# Tuning a nanobody against a Sel1 repeat protein

The target, a Sel1 repeat protein from Alphaproteobacteria: MAYSDTPVEPANLLGAHSLPDDLYRAGLAYATGTGTEINLVEAHKWFNLAAVRGHEDARAQRQEMAEMLTSAEVKLALQSARDWMKLAN

The starting binder, a nanobody (VHH): EVKLVESGGGLVQPGGSLRLSCAASGFTSGPKRMGWYRQTPGKQRDLVADIFRLGSTVYGDSVKGRFTISRDNTKNTVYLQMNSLKPEDTAVYYCAALSSADRTYKYWGQGTQVTVSS

The predicted pose of the binder on its target:
């Protein structure tokens, strides 16, 4: 039976052609510790990138991450998203 | 002292429903985030559902559309409504909670068994 969870795409394999849902799922993996340890800075980054790509739920999840992060951590997540966009293009 | 107490598990036929509850006590300002995880023998705990402080929810892929998480902040209680149950949902279900100071789930219940079988 096909009851297995869909594997989460490793974050280092995401790129310019990744679907918004793939970016969103990376955010969820880091927010919940699914297949990785919880890392809310990474979660914020990937939700931010998913929101830029038009994922409907990503903005709300990004705000949930910001609620749990310091302003310095949010700045780090924003910088990481900008760096990723430069490398992926 | 923080305590999480799960209830509502049991034996149910495929297609049936169950409602799990988890009452949290001992949090000074209430938990920032609560969730349900499940585990079968020999496997790691899998996310079933999370609910965050602002009300956003996350569901595992295999339960989307069938399970609903909700919380009652006046009772510090989280609920999991499980509909259209399948044999693959058989597991021990654990309630988890996180305070504002923690970055990972630190508090866990003892678990409640859910068995879906004919």
């Amino acid at each position: 039976m096909a009851y297995s969870d869909t594997p989460v795409e490793p974050a280092n394999l995401l790129g310019a052609h990744s679907l918004p849902d793939d970016l969103y799922r990376a955010g969820l993996a880091y927010a919940t510790g699914t297949g990785t340890e919880i890392n809310l800075v990474e979660a914020h980054k990937w939700f931010n990138l998913a929101a830029v790509r038009g994922h409907e739920d990503a903005r709300a999840q990004r705000q949930e991450m910001a609620e749990m992060l310091t302003s310095a951590e949010v700045k780090l997540a924003l910088q990481s998203a900008r760096d990723w966009m430069k490398l992926a293009n | 002292e923080v305590k999480l107490v799960e209830s509502g598990g049991g034996l149910v036929q495929p297609g049936g429903s169950l409602r799990l509850s988890c009452a949290a006590s001992g949090f000074t300002s209430g938990p920032k985030r609560m969730g349900w995880y499940r585990q079968t023998p020999g496997k790691q705990r899998d996310l079933v559902a999370d609910i965050f402080r602002l009300g956003s929810t996350v569901y595992g892929d295999s339960v989307k559309g069938r399970f609903t998480i909700s919380r009652d902040n006046t009772k510090n209680t989280v609920y999991l409504q499980m509909n259209s149950l399948k044999p693959e949902d058989t597991a021990v279900y654990y309630c988890a909670a996180l305070s504002s100071a923690d970055r990972t789930y630190k508090y866990w219940g003892q678990g409640t068994q859910v068995t879906v079988s004919s």

The site is mostly helical. On the target, Q61, the acidic E64 and E67, and the hydrophobic M65 and M68 share one stretch of helix, with E73 further along. Another stretch supplies R25, L28, A31 and T32. Residues are numbered sequentially along each chain, not by an antibody scheme.

Every structure here is a computed model, and every binding outcome is predicted from such models rather than measured. Each round starts from the baseline, the best design so far.

## Round 1

Problem: In the binder's CDR2, D50 grazes target T32, and the backbone of G55 hydrogen-bonds to target E64. What do D50→P and G55→A do together?

Solution: Predicted binding is reduced, and the baseline stays. The variant has no reliable placement on the target. Both changes restrict the backbone, which may distort CDR2, but their effects cannot be separated.

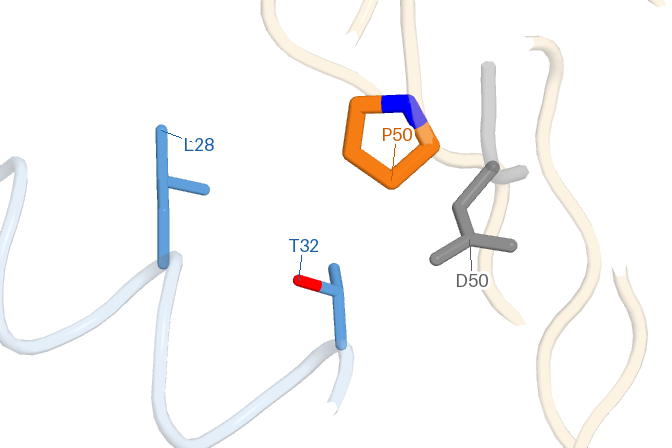
D50→P near target L28 and T32, with the old side chain gray, the new one orange and target residues blue. Here and below, any dashes link polar atoms that lie close in one sampled model; a bond that most other predictions lack is treated as absent in the text.

## Round 2

Problem: Binder F52 rests against target E64 and M65, while D50 lightly meets target T32. How does D50→Y with F52→N fare?

Solution: The pair is expected to reduce affinity and is dropped. The new contacts are uncertain. A small, polar asparagine may lose the ring's packing, or tyrosine may crowd position 50.

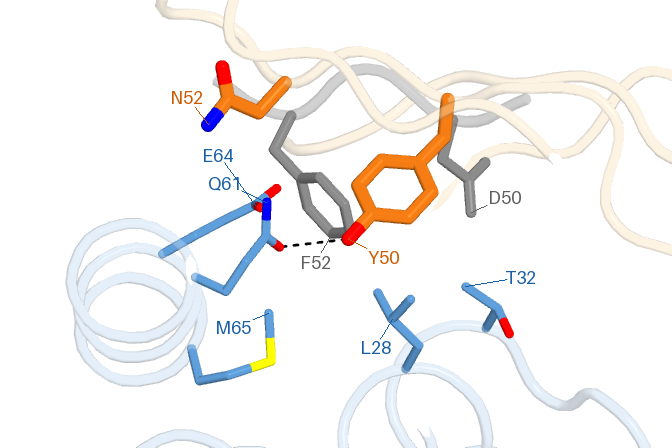
F52→N and D50→Y with target L28, T32, Q61, E64 and M65.

## Round 3

Problem: Binder L54 lies against target E64 and hydrogen-bonds to it through the backbone. In CDR3, R103 forms a salt bridge with target E73. What follows from L54→V and R103→Q?

Solution: Predicted binding is reduced, so neither is kept. No dependable arrangement emerges. Neutral glutamine cannot form a salt bridge and valine has less reach than leucine, so either could be responsible.

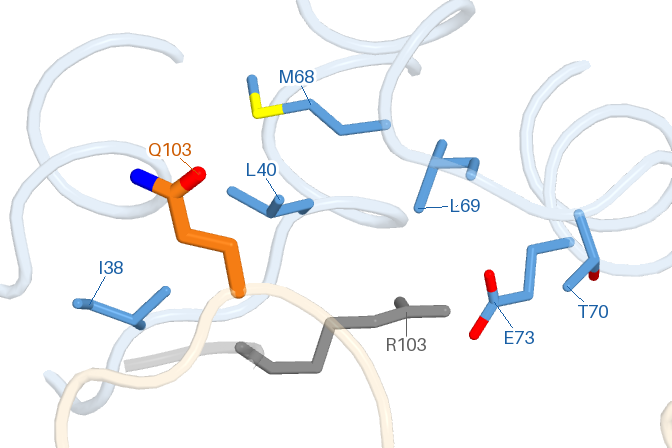
R103→Q with target residues including L40, M68 and E73.

## Round 4

Problem: What if L54→Y alone puts an aromatic ring where the binder's leucine meets target E64?

Solution: The change is expected to reduce affinity and is discarded. The binder's position is unresolved, so contacts offer no explanation, though the spot may suit leucine's particular shape.

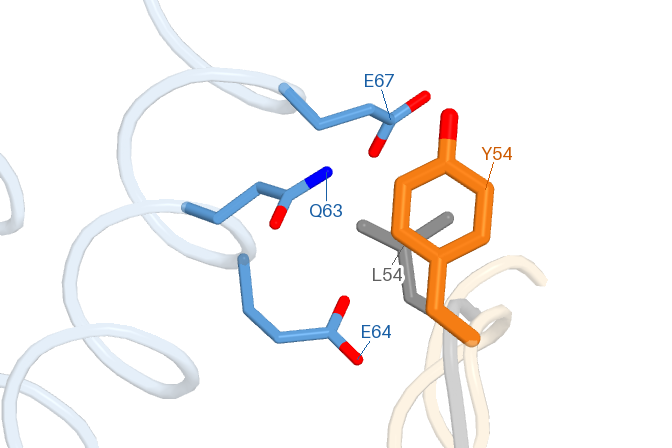
L54→Y beside target Q63, E64 and E67.

## Round 5

Problem: S56 in the binder's CDR2 sits against target E64, hydrogen-bonding to it through both backbone and hydroxyl. What does S56→Y do?

Solution: Predicted binding is reduced, and serine stays. The model cannot place this variant with confidence. Tyrosine also has a hydroxyl, but probably holds it too far out to reproduce serine's bond.

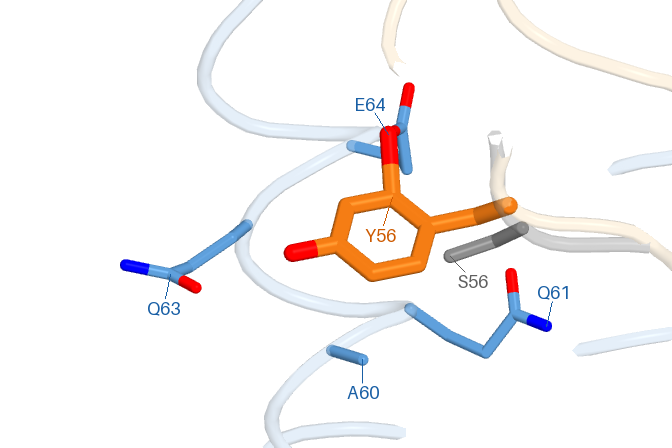
S56→Y with target A60, Q61, Q63 and E64.

## Round 6

Problem: The backbone of binder T57, in CDR2, hydrogen-bonds to target Q61. Does T57→I matter?

Solution: Predicted binding is essentially unchanged, and the baseline stands. Isoleucine only brushes Q61. Elsewhere, binder L54 gains contact with target E67, while binder L98 leaves target M68. These small shifts may offset one another.

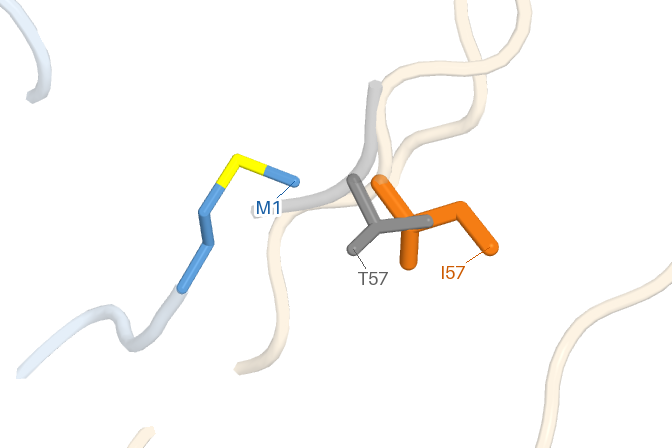
T57→I shown with target M1.

## Round 7

Problem: In CDR2, R53 leans on target E67, and the G55 backbone bonds to target E64. What happens with R53→G and G55→K?

Solution: Together they are expected to reduce affinity, and both are set aside. There are no trustworthy contacts to inspect. Glycine allows backbone angles that other residues disfavor, so relocating it may reshape the turn facing E64.

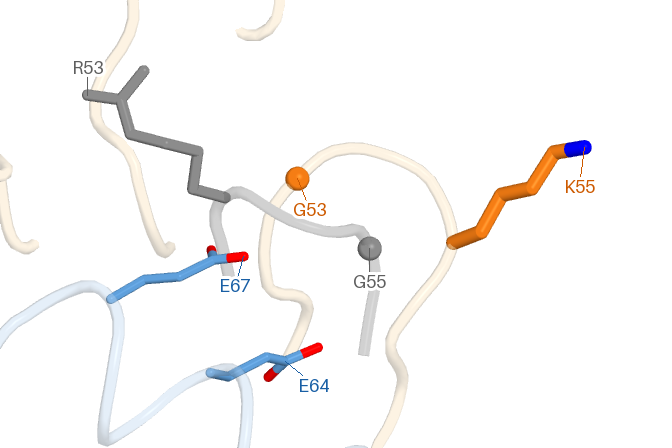
R53→G and G55→K near target E64 and E67.

## Round 8

Problem: Binder L54 contacts target E64, whereas Y105 in CDR3 has no consistent partner. How do L54→D and Y105→R affect the design?

Solution: Predicted binding is reduced, leaving the baseline in place. The bound geometry is uncertain. Aspartate could be repelled by target E64 and E67, although the change at 105 may also contribute.

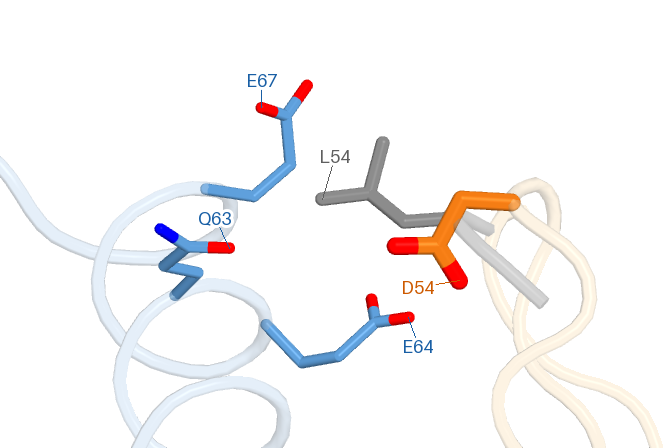
L54→D laid onto the earlier design's pose, with target Q63, E64 and E67.

## Round 9

Problem: Binder F52 covers target E64 and M65, and binder L54 also flanks E64. What comes of F52→L with L54→G?

Solution: This pair is expected to reduce affinity and is not carried forward. No clear binding mode appears. Both changes remove hydrophobic surface, which may leave CDR2 with less to set against the helix.

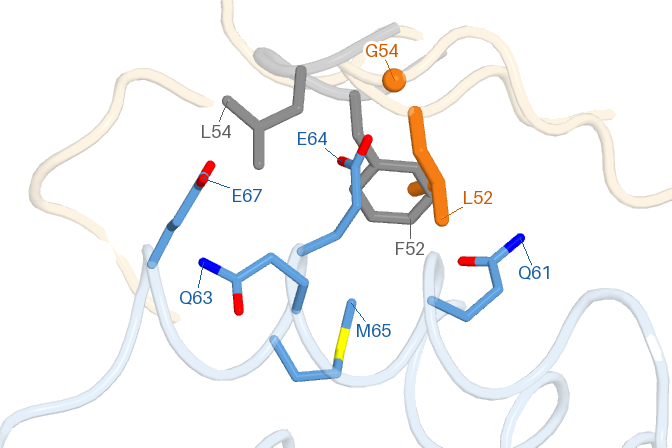
F52→L and L54→G with target Q61, Q63, E64, M65 and E67.

## Round 10

Problem: V58 in CDR2 touches target L28, and F52 meets target E64 and M65. What is the effect of F52→H plus V58→Y?

Solution: Predicted binding is reduced, and the baseline holds. The complex is too uncertain to read. Histidine's smaller, more polar ring may pack less well, or tyrosine may be too bulky beside L28.

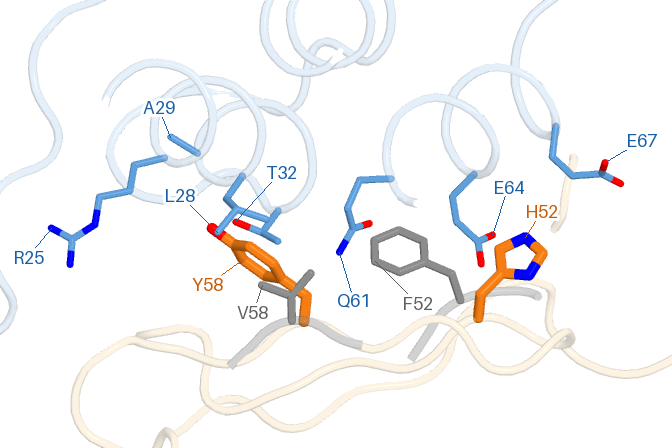
F52→H and V58→Y laid onto the earlier design's pose, with target residues including L28, Q61 and E64.

## Round 11

Problem: Binder R53 lies along target E67. What happens when R53→Y trades its positive charge for a ring?

Solution: Predicted binding is about unchanged, so arginine remains. Y53 gives up the E67 contact, and its backbone hydrogen-bonds to target E64. A positive charge here appears dispensable, despite the acidic neighbors.

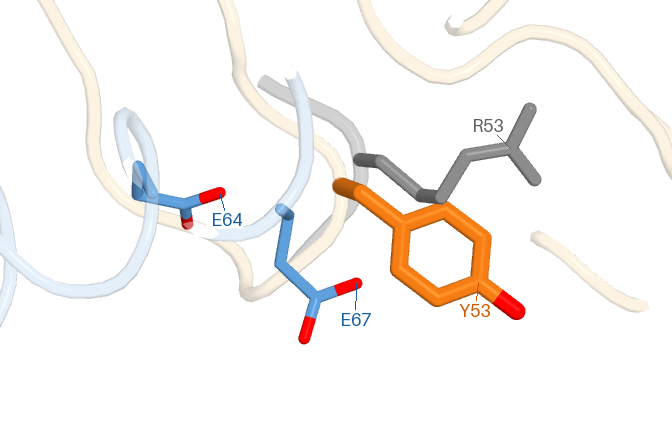
R53→Y beside target E64 and E67.

## Round 12

Problem: Binder S56 offers both its hydroxyl and its backbone to target E64. How does S56→F fare?

Solution: It is expected to reduce affinity and is dropped. The binder finds no convincing position. As with tyrosine, a large ring probably fits poorly where serine approaches E64 so closely.

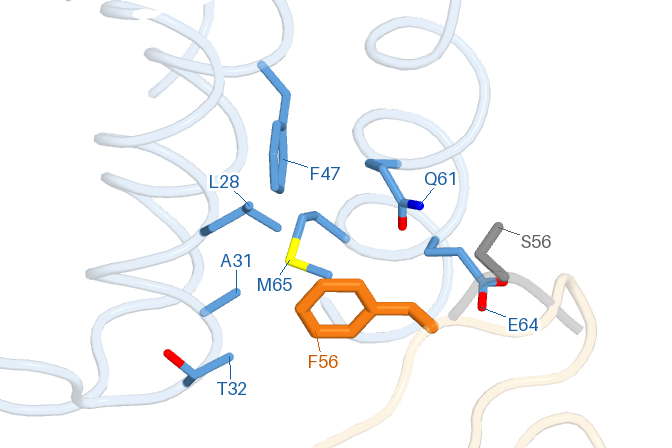
S56→F with target residues including L28, Q61, E64 and M65.

## Round 13

Problem: K32 in the binder's CDR1 rests on target E67 and hydrogen-bonds to that residue's backbone. What does K32→I bring?

Solution: Predicted binding is roughly unchanged, and lysine is retained. The binder shifts, with I32 against target M68. Binder R53 gains a hydrogen bond to target E64, R103 bonds to the target's M68 backbone, and L54 reaches target E67. Binder T57 loses its bond to target Q61, and L98 parts from target M68. Gains and losses seem to balance.

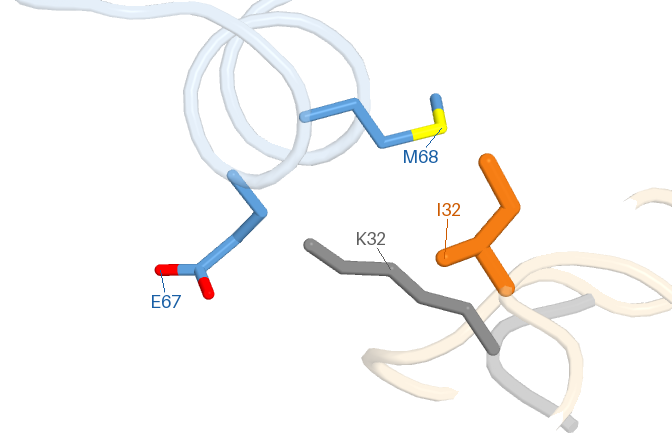
K32→I near target E67 and M68.

## Round 14

Problem: Binder L54 nestles against target E64, and the T57 backbone bonds to target Q61. What do the conservative changes L54→I and T57→V do?

Solution: Predicted binding is reduced, and neither is adopted. The modeled contacts are unreliable. Since position 57 tolerates the similar isoleucine, altered branching at 54 is the likelier cause, though this round does not isolate it.

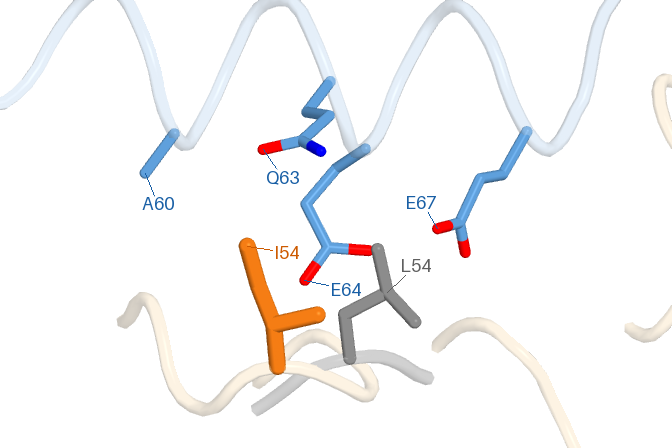
L54→I with target A60, Q63, E64 and E67.

## Round 15

Problem: R33 in the binder's CDR1 hydrogen-bonds to the backbone of target A31. What is the result of R33→V?

Solution: Predicted binding is greatly improved, and this design becomes the baseline. The binder shifts, and V33 sits against target M68. Binder K32 loses its bond to the target's E67 backbone, and binder L98 leaves M68.

A compact hydrophobic side chain probably suits the methionine better than a long, charged arginine, which is costly to shield from water. Giving up a hydrogen bond can be worthwhile if the surfaces then fit better.

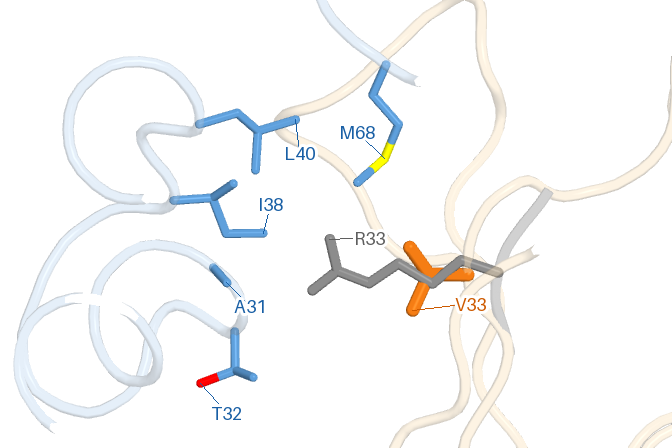
R33→V with target A31, T32, I38, L40 and M68.

## Round 16

Problem: In the new baseline, binder S56 still hydrogen-bonds to target E64. What if S56→K places a positive charge beside that acid?

Solution: The change is expected to reduce affinity sharply and is discarded. No credible bound arrangement is found. Lysine, tyrosine and phenylalanine are all much larger than serine, suggesting that fit matters more here than complementary charge.

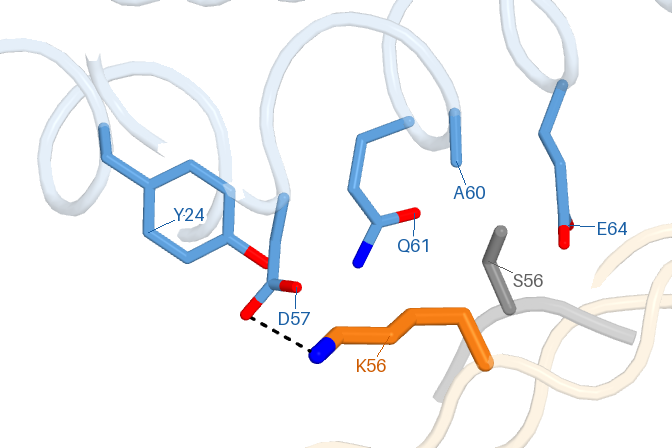
S56→K with target Y24, D57, A60, Q61 and E64.

## Round 17

Problem: Binder F52 now contacts target E64, M65 and M68. Binder R53 makes a salt bridge with target E67 and bonds to E64 through its own backbone. How do F52→Y and R53→K fare?

Solution: The pair is expected to enhance affinity, and both changes join the baseline. Y52 keeps the ring's contacts and adds target Q61, while K53 only skims E64. Binder K32 regains its bond to the E67 backbone, and binder T57 loses its bond to Q61.

Tyrosine's longer reach may outweigh the lost salt bridge, but neither change is tested alone, so neither can take the credit.

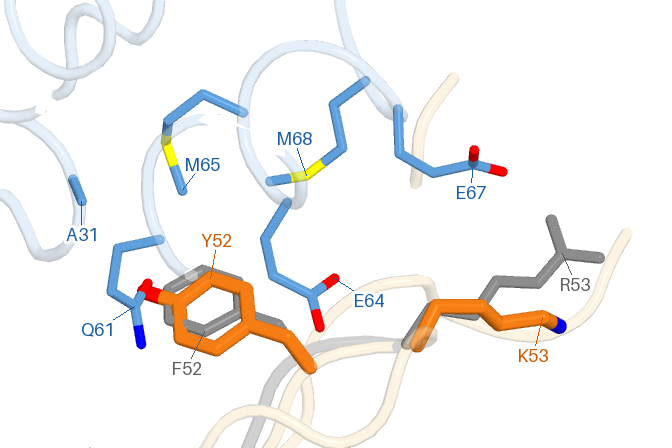
F52→Y and R53→K with target A31, Q61, E64, M65, E67 and M68.

## Round 18

Problem: Binder R103 touches target L40, hydrogen-bonds to the backbone of target M68 and pairs with target E73. What does R103→V do?

Solution: Predicted binding is greatly reduced, so arginine stays. Valine keeps only the L40 contact. Binder K32 also loses its bond to target E67, and binder K106 no longer rests against target T32 and I38. Arginine's charged tip probably anchors CDR3 in a way that a short hydrocarbon cannot.

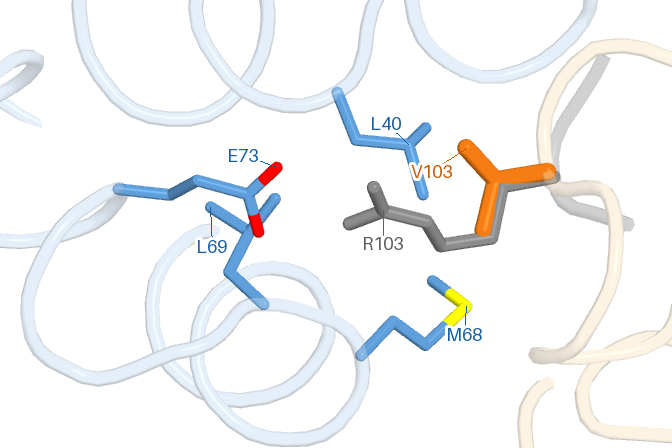
R103→V with target L40, M68, L69 and E73.

## The resulting design

The best design carries R33→V, F52→Y and R53→K: EVKLVESGGGLVQPGGSLRLSCAASGFTSGPKVMGWYRQTPGKQRDLVADIYKLGSTVYGDSVKGRFTISRDNTKNTVYLQMNSLKPEDTAVYYCAALSSADRTYKYWGQGTQVTVSS

Its predicted binding is greatly improved over the start, and its interface is modeled with moderate confidence.

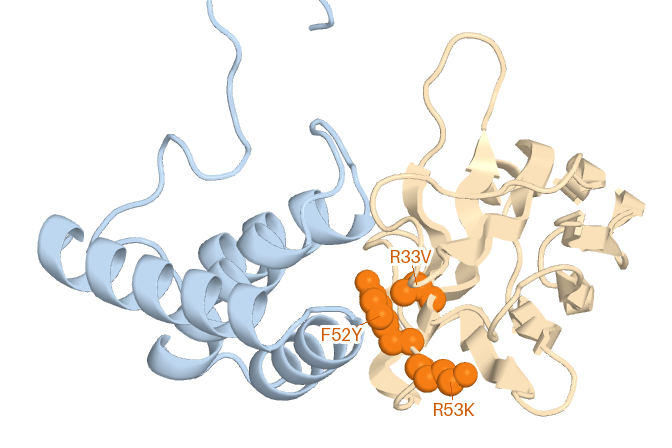
The whole final complex, with the target pale blue, the binder pale orange and the side chains that differ from the start as orange spheres.

## What this target wants

The predictions favor a binder whose CDR2 surrounds target E64, with backbone hydrogen bonds from L54, G55 and S56 and a small hydroxyl side chain at 56. They favor a compact hydrophobic residue at binder position 33 against target M68, and a phenylalanine or tyrosine ring at 52 across target E64, M65 and M68. The best design pairs that tyrosine with lysine at 53. At 103, they favor a long, positive arginine reaching target E73.

Around this core, binder K32 meets target E67, V58 meets target L28, framework D61 pairs with target R25, and K106 lies against target T32 and I38. Binder positions 32, 53 and 57 each tolerate a lone change without a predicted gain.

The predictions argue against large side chains at 56 and against removing the arginine at 103. Every variant that replaces binder L54, G55, D50 or V58 also has reduced predicted binding, although among these only L54→Y is tested alone.